Researcher: The surface this binder covers is a pair of helices and their neighbouring loops, with a hydrophobic patch bordered by several arginines. It belongs to a response regulatory domain-containing protein from Paracoccaceae, and the binder is a helical minibinder of 84 residues.

The target sequence is: MGPHGTRHGGPAIALVCDAPAIGRRLAQDLECLGGSLRSYPAGPATRDALCADPPDLVIAVVMARDPSALCLCQSVGQTEPFAATRLVVLQDTCREIDHRRARALGADASLPLPCDPAQLREAALRLLAEHA

The starting binder is: MSIKELLKLVKAIPDKGDKREVLRELIIIRIKRVKEGDKDGVEELKELMSALFEFLFENPEMENGPAYDVLYEGQKVLREARRQ

Computed backbone of the complex, before any changes:
Amino acid sequence: MGPHGTRHGGPAIALVCDAPAIGRRLAQDLECLGGSLRSYPAGPATRDALCADPPDLVIAVVMARDPSALCLCQSVGQTEPFAATRLVVLQDTCREIDHRRARALGADASLPLPCDPAQLREAALRLLAEHA
Amino acid sequence: MSIKELLKLVKAIPDKGDKREVLRELIIIRIKRVKEGDKDGVEELKELMSALFEFLFENPEMENGPAYDVLYEGQKVLREARRQ
Repeated sequence: MGPHGTRHGGPAIALVCDAPAIGRRLAQDLECLGGSLRSYPAGPATRDALCADPPDLVIAVVMARDPSALCLCQSVGQTEPFAATRLVVLQDTCREIDHRRARALGADASLPLPCDPAQLREAALRLLAEHA
Repeated sequence: MSIKELLKLVKAIPDKGDKREVLRELIIIRIKRVKEGDKDGVEELKELMSALFEFLFENPEMENGPAYDVLYEGQKVLREARRQ
């Protein structure tokens, strides 16, 4: 029973979010993708856990003032354990500087928060298919 | 001079604007070296990029396009170097 998706063939998805209500709603929006979804707070312990068992996809909620989420994204976007891991960044602001930041962090997609669930699912499916 | 000694000097810069621009310029130098095949530059580039990210995370008022553009270019260069 590996953490990379289920041994039943689904993808392994990590949802990183420090706001529990937002995280629960996003987890509901992602249920239809199948596989495994695990939720984590933003912080060094999450980086260590994800390094030990890299998922196929990280979906990270980055609020403008959250250095821990930004540090985690930078690690996922830039480091060797995550070479096969795709990154989606959900941001509470959509200024041009926010898009440049997401791109610099190595995000494969960035979306606004609140996020259209259809857009979130479409981005996730596309990135998981491109990975394979 | 080692990258650790260099970073100590940069961290001692009191003006935040100067510190940001020095970090950006040091990264540009390392991007060029890595593009030219200098493998020693890869680790230095990583450390300088981490330092600039950390600076920007701690100082949101200092964010600007040029800083993130150089970090993006550094990311692309490191990805290319990893494939070798």

How do the two fit together?

Modeller: Every structure here, and every gain, loss or lack of effect, is a computational estimate rather than a measurement. On the binder's third helix, Phe53 and Phe57 cover the patch around target Leu105. On its fourth, Tyr68 and Tyr72 lie against target Ala104 and nearby arginines. Binder Glu63 and Asp69 form salt bridges with target Arg101 and Arg100, respectively. Each design is compared with its parent, the best binder so far.

Researcher: What does the swap F53H do?

Modeller: It is predicted to be strongly deleterious. Binder Phe53 rests against target Gln74, Ala104 and Leu105, whereas with histidine the binder cannot be placed reliably. A smaller, more polar ring probably suits this greasy spot poorly.

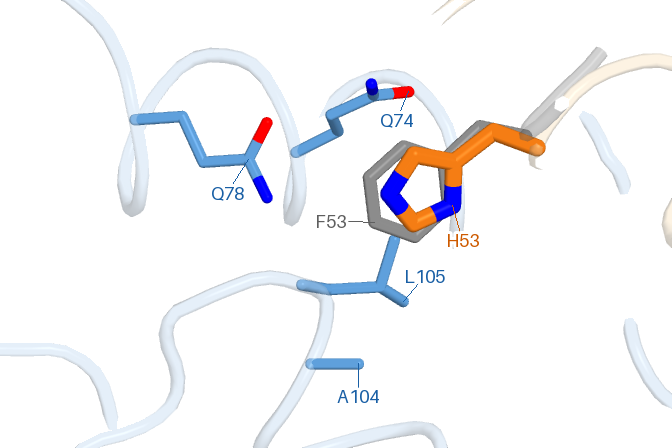
F53H beside target Gln74, Gln78, Ala104 and Leu105, with the old side chain in gray, the new one in orange and target residues in blue. Only one of the repeated predictions is pictured each time, with dashes for its possible hydrogen bonds; the discussion ignores those that don't recur across predictions.

Researcher: And F57L/E63K?

Modeller: Predicted affinity is far lower, and the binding geometry becomes uncertain. In the parent, Phe57 touches target Leu70, Cys71 and Leu105, while the binder's loop residue Glu63 pairs with target Arg101. Lysine could turn that attraction into repulsion, but the effects of the two swaps cannot be separated.

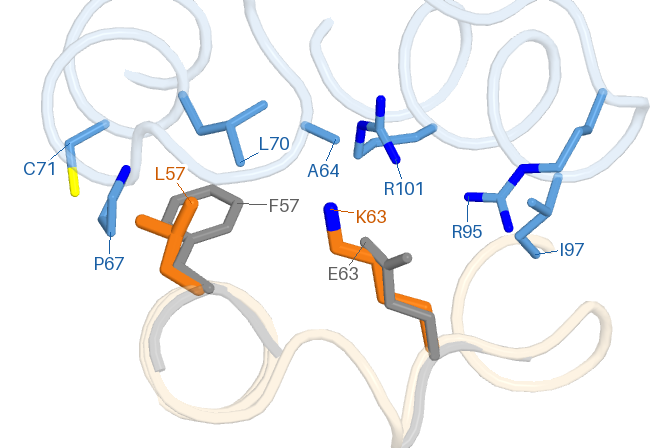
F57L/E63K laid onto the parent's pose, with target Leu70, Cys71, Ile97 and Arg101.

Researcher: How does F57Y/Y68T fare?

Modeller: It is much less likely to bind, by the model, and no dependable complex emerges. Binder Tyr68 spans target Ile97, Arg100, Arg101 and Ala104, which threonine is probably too short to cover. The hydroxyl added at binder position 57 may also contribute.

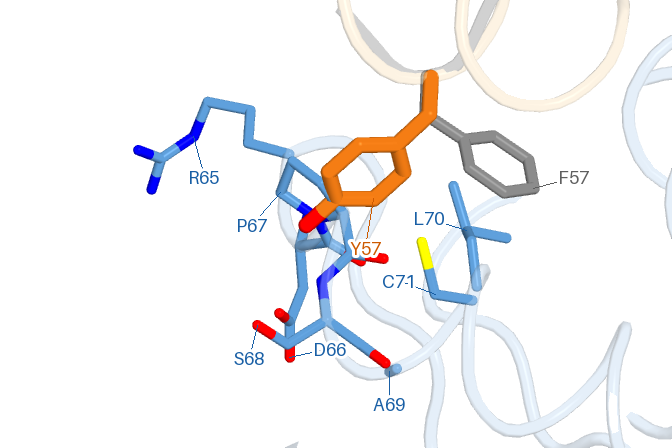
F57Y overlaid on the parent's pose, near target Pro67, Leu70 and Cys71.

Researcher: What about I3A/L7I, in the binder's first helix?

Modeller: The pair is predicted to be neutral. Neither position has a lasting contact with the target, before or after. Elsewhere, target Gln78 loses its packing with binder Gln75 and gains a backbone hydrogen bond from binder Arg82. The starting design remains the parent.

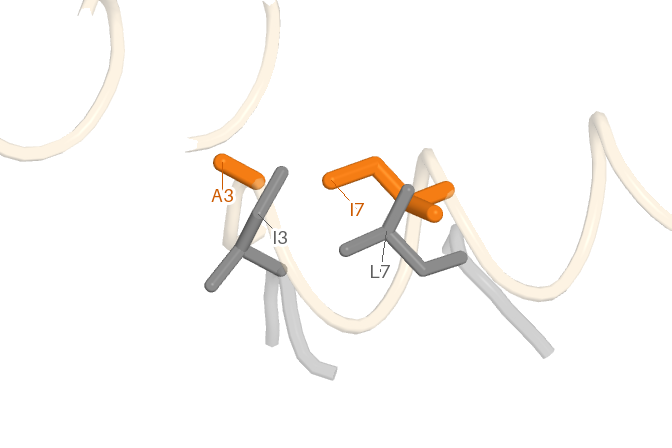
I3A/L7I, with no target residue near enough to draw.

Researcher: What happens with K46V/G65Y?

Modeller: Predicted affinity is higher, and this design becomes the parent. Binder Gly65, in the fourth helix, only grazes target Ile97 and Arg100, while tyrosine lies against both and against Glu96. In the binder's third helix, Lys46 has no steady contact, but Val46 hydrogen-bonds through its backbone to target Gln78. Binder Gln75 and Arg82 also gain hydrogen bonds to the backbone of target Gly77 and Gln78, respectively. A ring covering unused surface is a plausible explanation, though neither swap is tested alone.

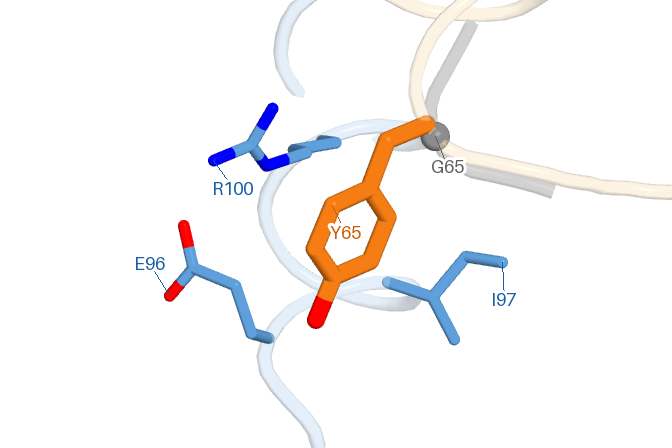
G65Y with target Glu96, Ile97 and Arg100.

Researcher: How does F53Y/Y72H compare with that parent?

Modeller: It is predicted to be highly deleterious, with no trustworthy placement on the target. Binder Tyr53 would bring a hydroxyl to the nonpolar patch at target Ala104 and Leu105, and His72 would offer less surface than binder Tyr72 to target Arg103 and Ala104. Either could be responsible.

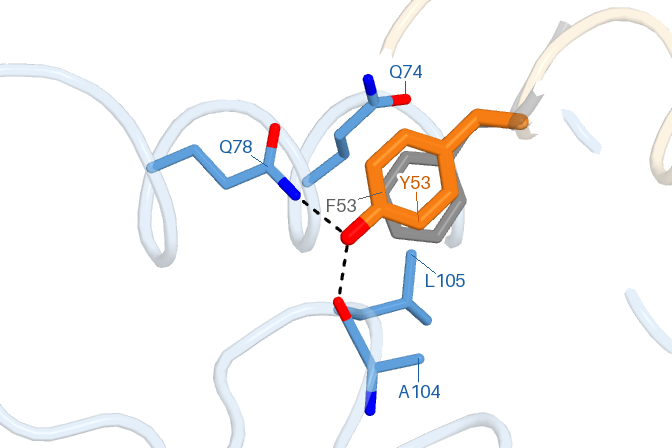
F53Y among target Gln74, Gln78, Ala104 and Leu105.

Researcher: And F57E/L71M?

Modeller: Predicted affinity is about the same, so the parent stays. Binder Glu57 merely brushes target Cys71, giving up the phenylalanine's packing. Binder Met71 settles onto target Ala104, which leucine hardly reaches, while binder Phe53 trades that alanine for target Leu70. Either methionine offsets a loss, or position 57 does not need a ring.

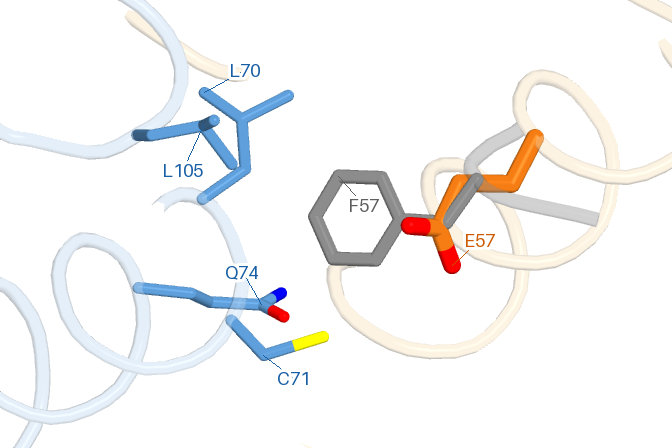
F57E with target Leu70, Cys71, Gln74 and Leu105.

Researcher: What does F55G do?

Modeller: By the model, this design is far less likely to bind. Binder Phe55 has no steady target contact, so lost contacts do not explain why the complex becomes uncertain. Glycine removes bulk and favors helices poorly, so it may destabilize the third helix, which presents Phe53 and Phe57.

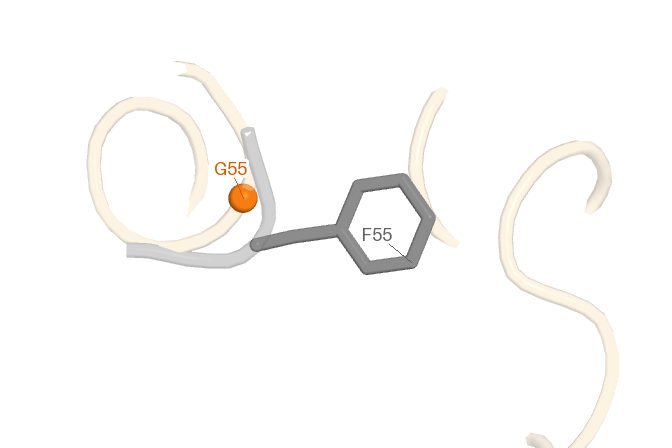
F55G, with no target residue close enough to show.

Researcher: What is the result for F53N/Y72W?

Modeller: Predicted affinity is much lower. Binder Asn53 keeps target Gln74 but loses Ala104 and Leu105, and binder Trp72 keeps target Arg103 but also loses Ala104. Binder Leu71 picks up that alanine, while hydrogen bonds to target Gly77 and Gln78 disappear. Poorer coverage of the hydrophobic patch is a likely cause, and both swaps could share in it.

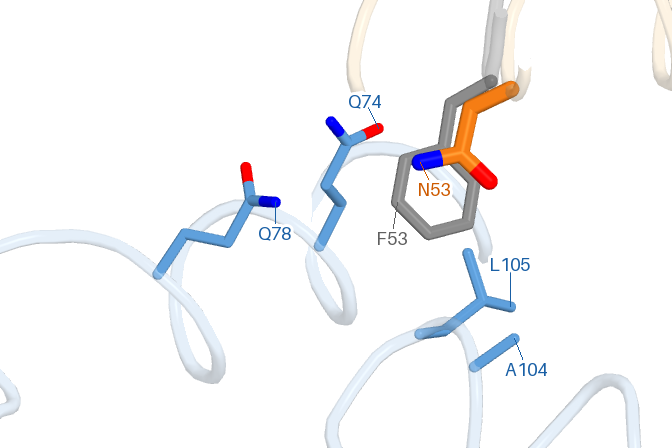
F53N beside target Gln74, Gln78, Ala104 and Leu105.

Researcher: And the charge reversal E47R?

Modeller: It is predicted to be neutral and is not carried forward. Neither side chain at this third-helix position engages the target steadily. The backbone hydrogen bond between binder Val46 and target Gln78 is lost, which suggests that it contributes little.

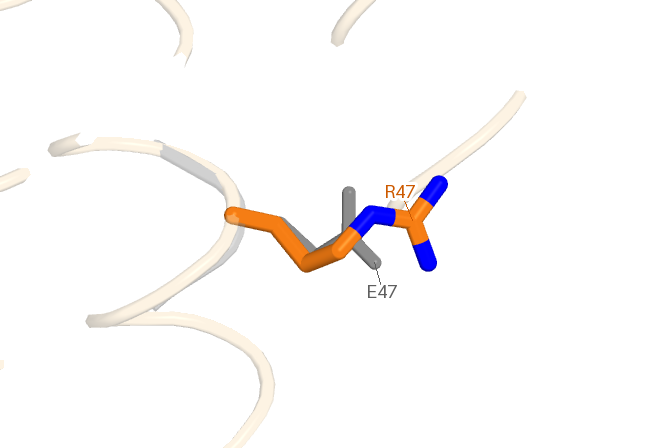
E47R, with no target residue within drawing range.

Researcher: How about L56Q/F57Q?

Modeller: Together they are predicted to be very deleterious, leaving no reliable docking arrangement. In the parent, Leu56 only skims target Arg65, while Phe57 covers target Leu70, Cys71 and Leu105. Making both neighbours polar may weaken the binder's own packing as well as its interface, and neither swap can be singled out.

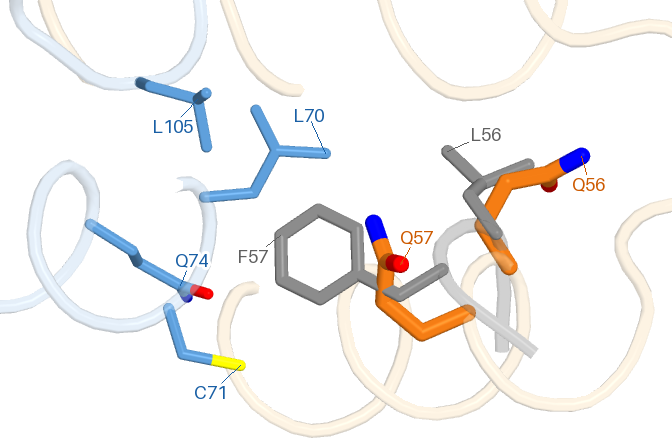
L56Q/F57Q near target Leu70, Cys71, Gln74 and Leu105.

Researcher: What does E63D do?

Modeller: Predicted affinity is far lower, and the binder has no well-defined position. Binder Glu63 forms salt bridges with target Arg65 and Arg101 in this parent. Aspartate keeps the charge but is one methylene shorter, so reach or loop geometry probably matters here.

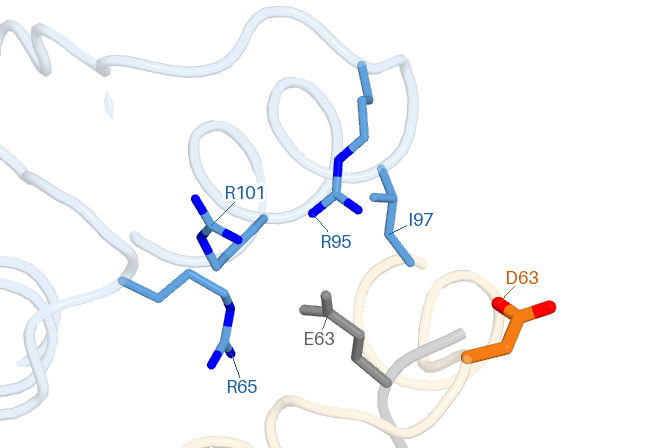
E63D laid onto the parent's pose, with target Arg65, Arg95, Ile97 and Arg101.

Researcher: And R82W, near the end of the binder's fourth helix?

Modeller: This design is more likely to bind, by the model, and becomes the parent. Binder Arg82 hydrogen-bonds to the backbone of target Gln78, whereas tryptophan spreads across target Gln78, Thr79 and Glu80. The broad ring's packing apparently outweighs several losses elsewhere: the salt bridge to target Arg101 and hydrogen bonds to the backbone of target Gly77 and Gly106.

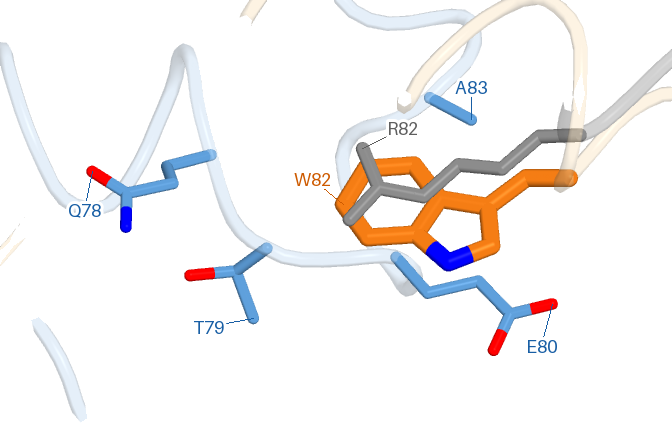
R82W with target Gln78, Thr79, Glu80 and Ala83.

Researcher: What happens with F53L?

Modeller: The swap is predicted to be strongly deleterious. Binder Leu53 still touches target Gln74 and Leu105 but misses Ala104. Contacts gained elsewhere, including binder Leu71 on that alanine, do not make up for it. Hydrophobicity alone seems insufficient, and the size and flat shape of phenylalanine probably count.

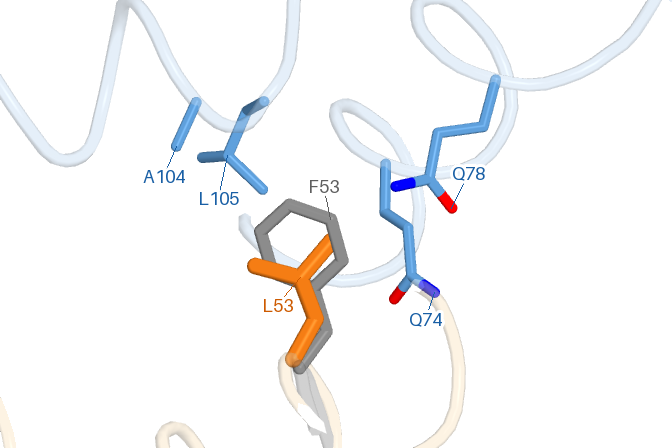
F53L among target Gln74, Gln78, Ala104 and Leu105.

Researcher: How does E63D/Y65F fare?

Modeller: It is much less likely to bind, by the model. Binder Phe65 keeps the tyrosine's contacts with target Glu96, Ile97 and Arg100. Binder Asp63, however, loses the glutamate's salt bridges, here with target Arg65 and Arg95, and its packing on Ile97. Binder Phe57 also slips off target Cys71. Since E63D alone is predicted to harm an earlier parent, it is the likelier cause, though a cost from Y65F remains possible.

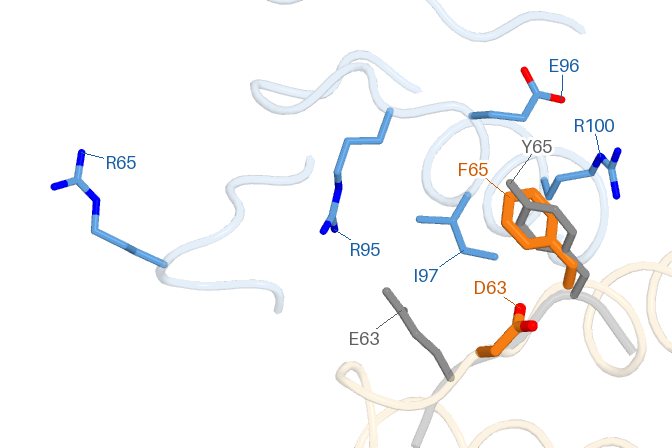
E63D/Y65F with target Arg65, Arg95, Glu96, Ile97 and Arg100.

Researcher: What about N64S, in the binder's loop?

Modeller: Predicted affinity is lower. Both asparagine and serine only graze target Ile97, so the local contacts offer no explanation. The effect may be indirect: binder Phe53 shifts from target Ala104 toward Leu70 and Cys71, binder Phe57 loses target Leu70, and binder Glu63 loses its bridge to target Arg65.

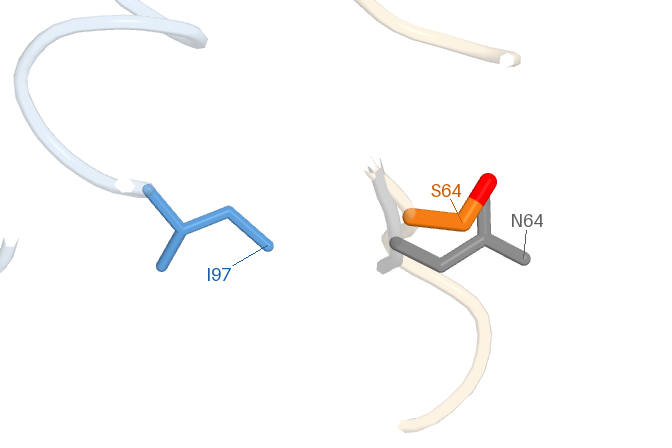
N64S beside target Ile97.

Researcher: And R79K?

Modeller: It is predicted to be deleterious. Binder Arg79, on the fourth helix, lightly touches a stretch of target that includes Val76, Gly77, Phe82, Ala83, Thr85, Gly106 and Asp108. Of these, lysine reaches only Gly77, Gly106 and Asp108, and the bridge from binder Glu63 to target Arg65 also goes. Arginine's wider, branched tip may suit this site better than lysine's single amine.

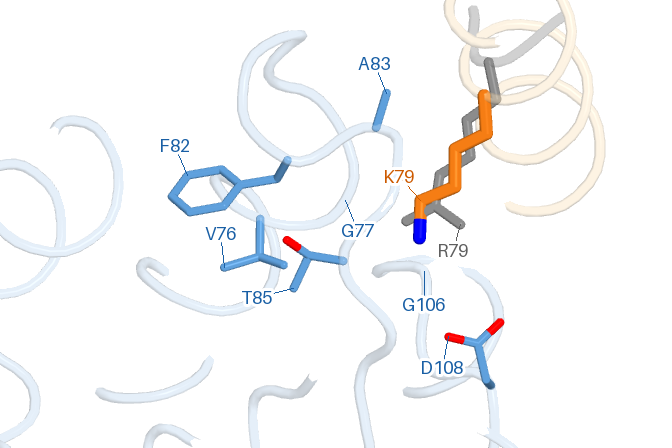
R79K near target Gly77, Thr85, Gly106 and Asp108.

Researcher: What does G17S/F57R do?

Modeller: The pair is predicted to be beneficial, and both swaps pass into the parent. Binder Arg57 preserves the phenylalanine's packing against target Leu70 and Cys71 and replaces packing on Gln74 with a hydrogen bond. Its hydrocarbon stem and polar tip plausibly suit the edge of the patch. Binder Glu63 trades target Arg95 for Arg101, and binder Gln75 regains its bond to target Gly77. Position 17, in the binder's second helix, has no steady target contact either way, but an indirect contribution from serine cannot be excluded.

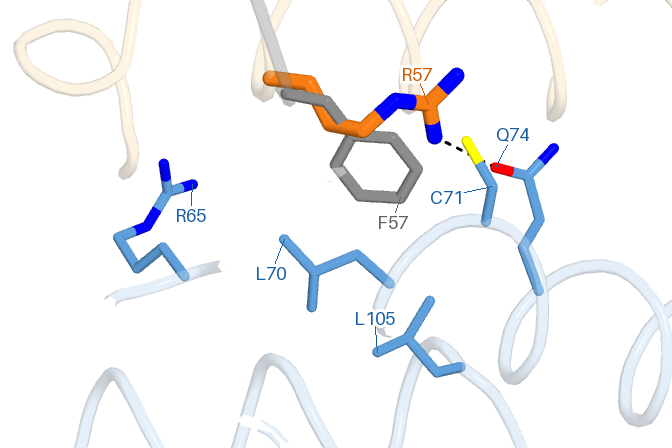
F57R with target Arg65, Leu70, Cys71, Gln74 and Leu105.

Researcher: What does F53L do in this parent?

Modeller: Predicted affinity is lower. Binder Phe53 here contacts target Gln74, Gln78, Ala104 and Leu105, and leucine retains only Gln74 and Leu105. Binder Leu71 and Gln75 take up contacts with target Ala104, but they apparently cannot substitute for the ring.

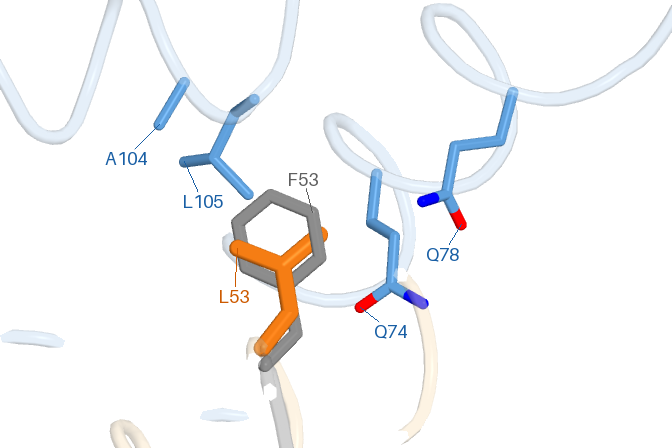
F53L beside target Gln74, Gln78, Ala104 and Leu105.

Researcher: Which design is best overall?

Modeller: The one carrying G17S/K46V/F57R/G65Y/R82W. Its predicted affinity is far higher than that of the starting binder, and its interface is modelled with confidence.

Its sequence is: MSIKELLKLVKAIPDKSDKREVLRELIIIRIKRVKEGDKDGVEELVELMSALFEFLRENPEMENYPAYDVLYEGQKVLREAWRQ

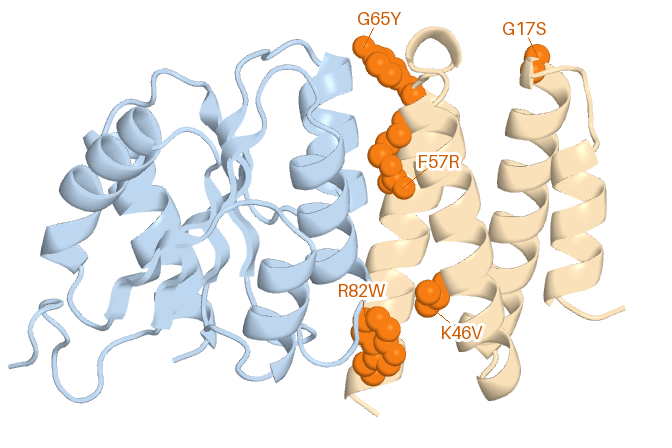
The whole final complex, with the target in pale blue, the binder in pale orange and side chains that differ from the start as orange spheres.

Researcher: So what does this target want from a binder?

Modeller: At the centre, the predictions favor phenylalanine at binder position 53, against target Gln74, Gln78, Ala104 and Leu105. Toward the ends of the interface they favor large rings: binder Trp82 over target Gln78 through Glu80 and, less certainly because it arrives with another swap, binder Tyr65 over target Glu96, Ile97 and Arg100. Binder Tyr68 and Tyr72 cover the target helix bearing Arg100 and Arg103, although their importance also rests on paired swaps. Binder position 57 need not be aromatic, and the best design has an arginine there that both packs and hydrogen-bonds.

Among charged residues, the predictions favor glutamate at binder position 63, reaching target Arg65 and Arg101, and arginine at binder position 79, pairing with target Asp108 and the backbone of Thr85. Binder Asp69 bridges to target Arg100, but its contribution is untested.

They argue against smaller or more polar residues at binder position 53, and against treating aspartate as equivalent to Glu63 or lysine as equivalent to Arg79. They also disfavor glycine in place of binder Phe55 and serine in place of Asn64, residues that contact the target little or not at all but may hold the binding face in shape.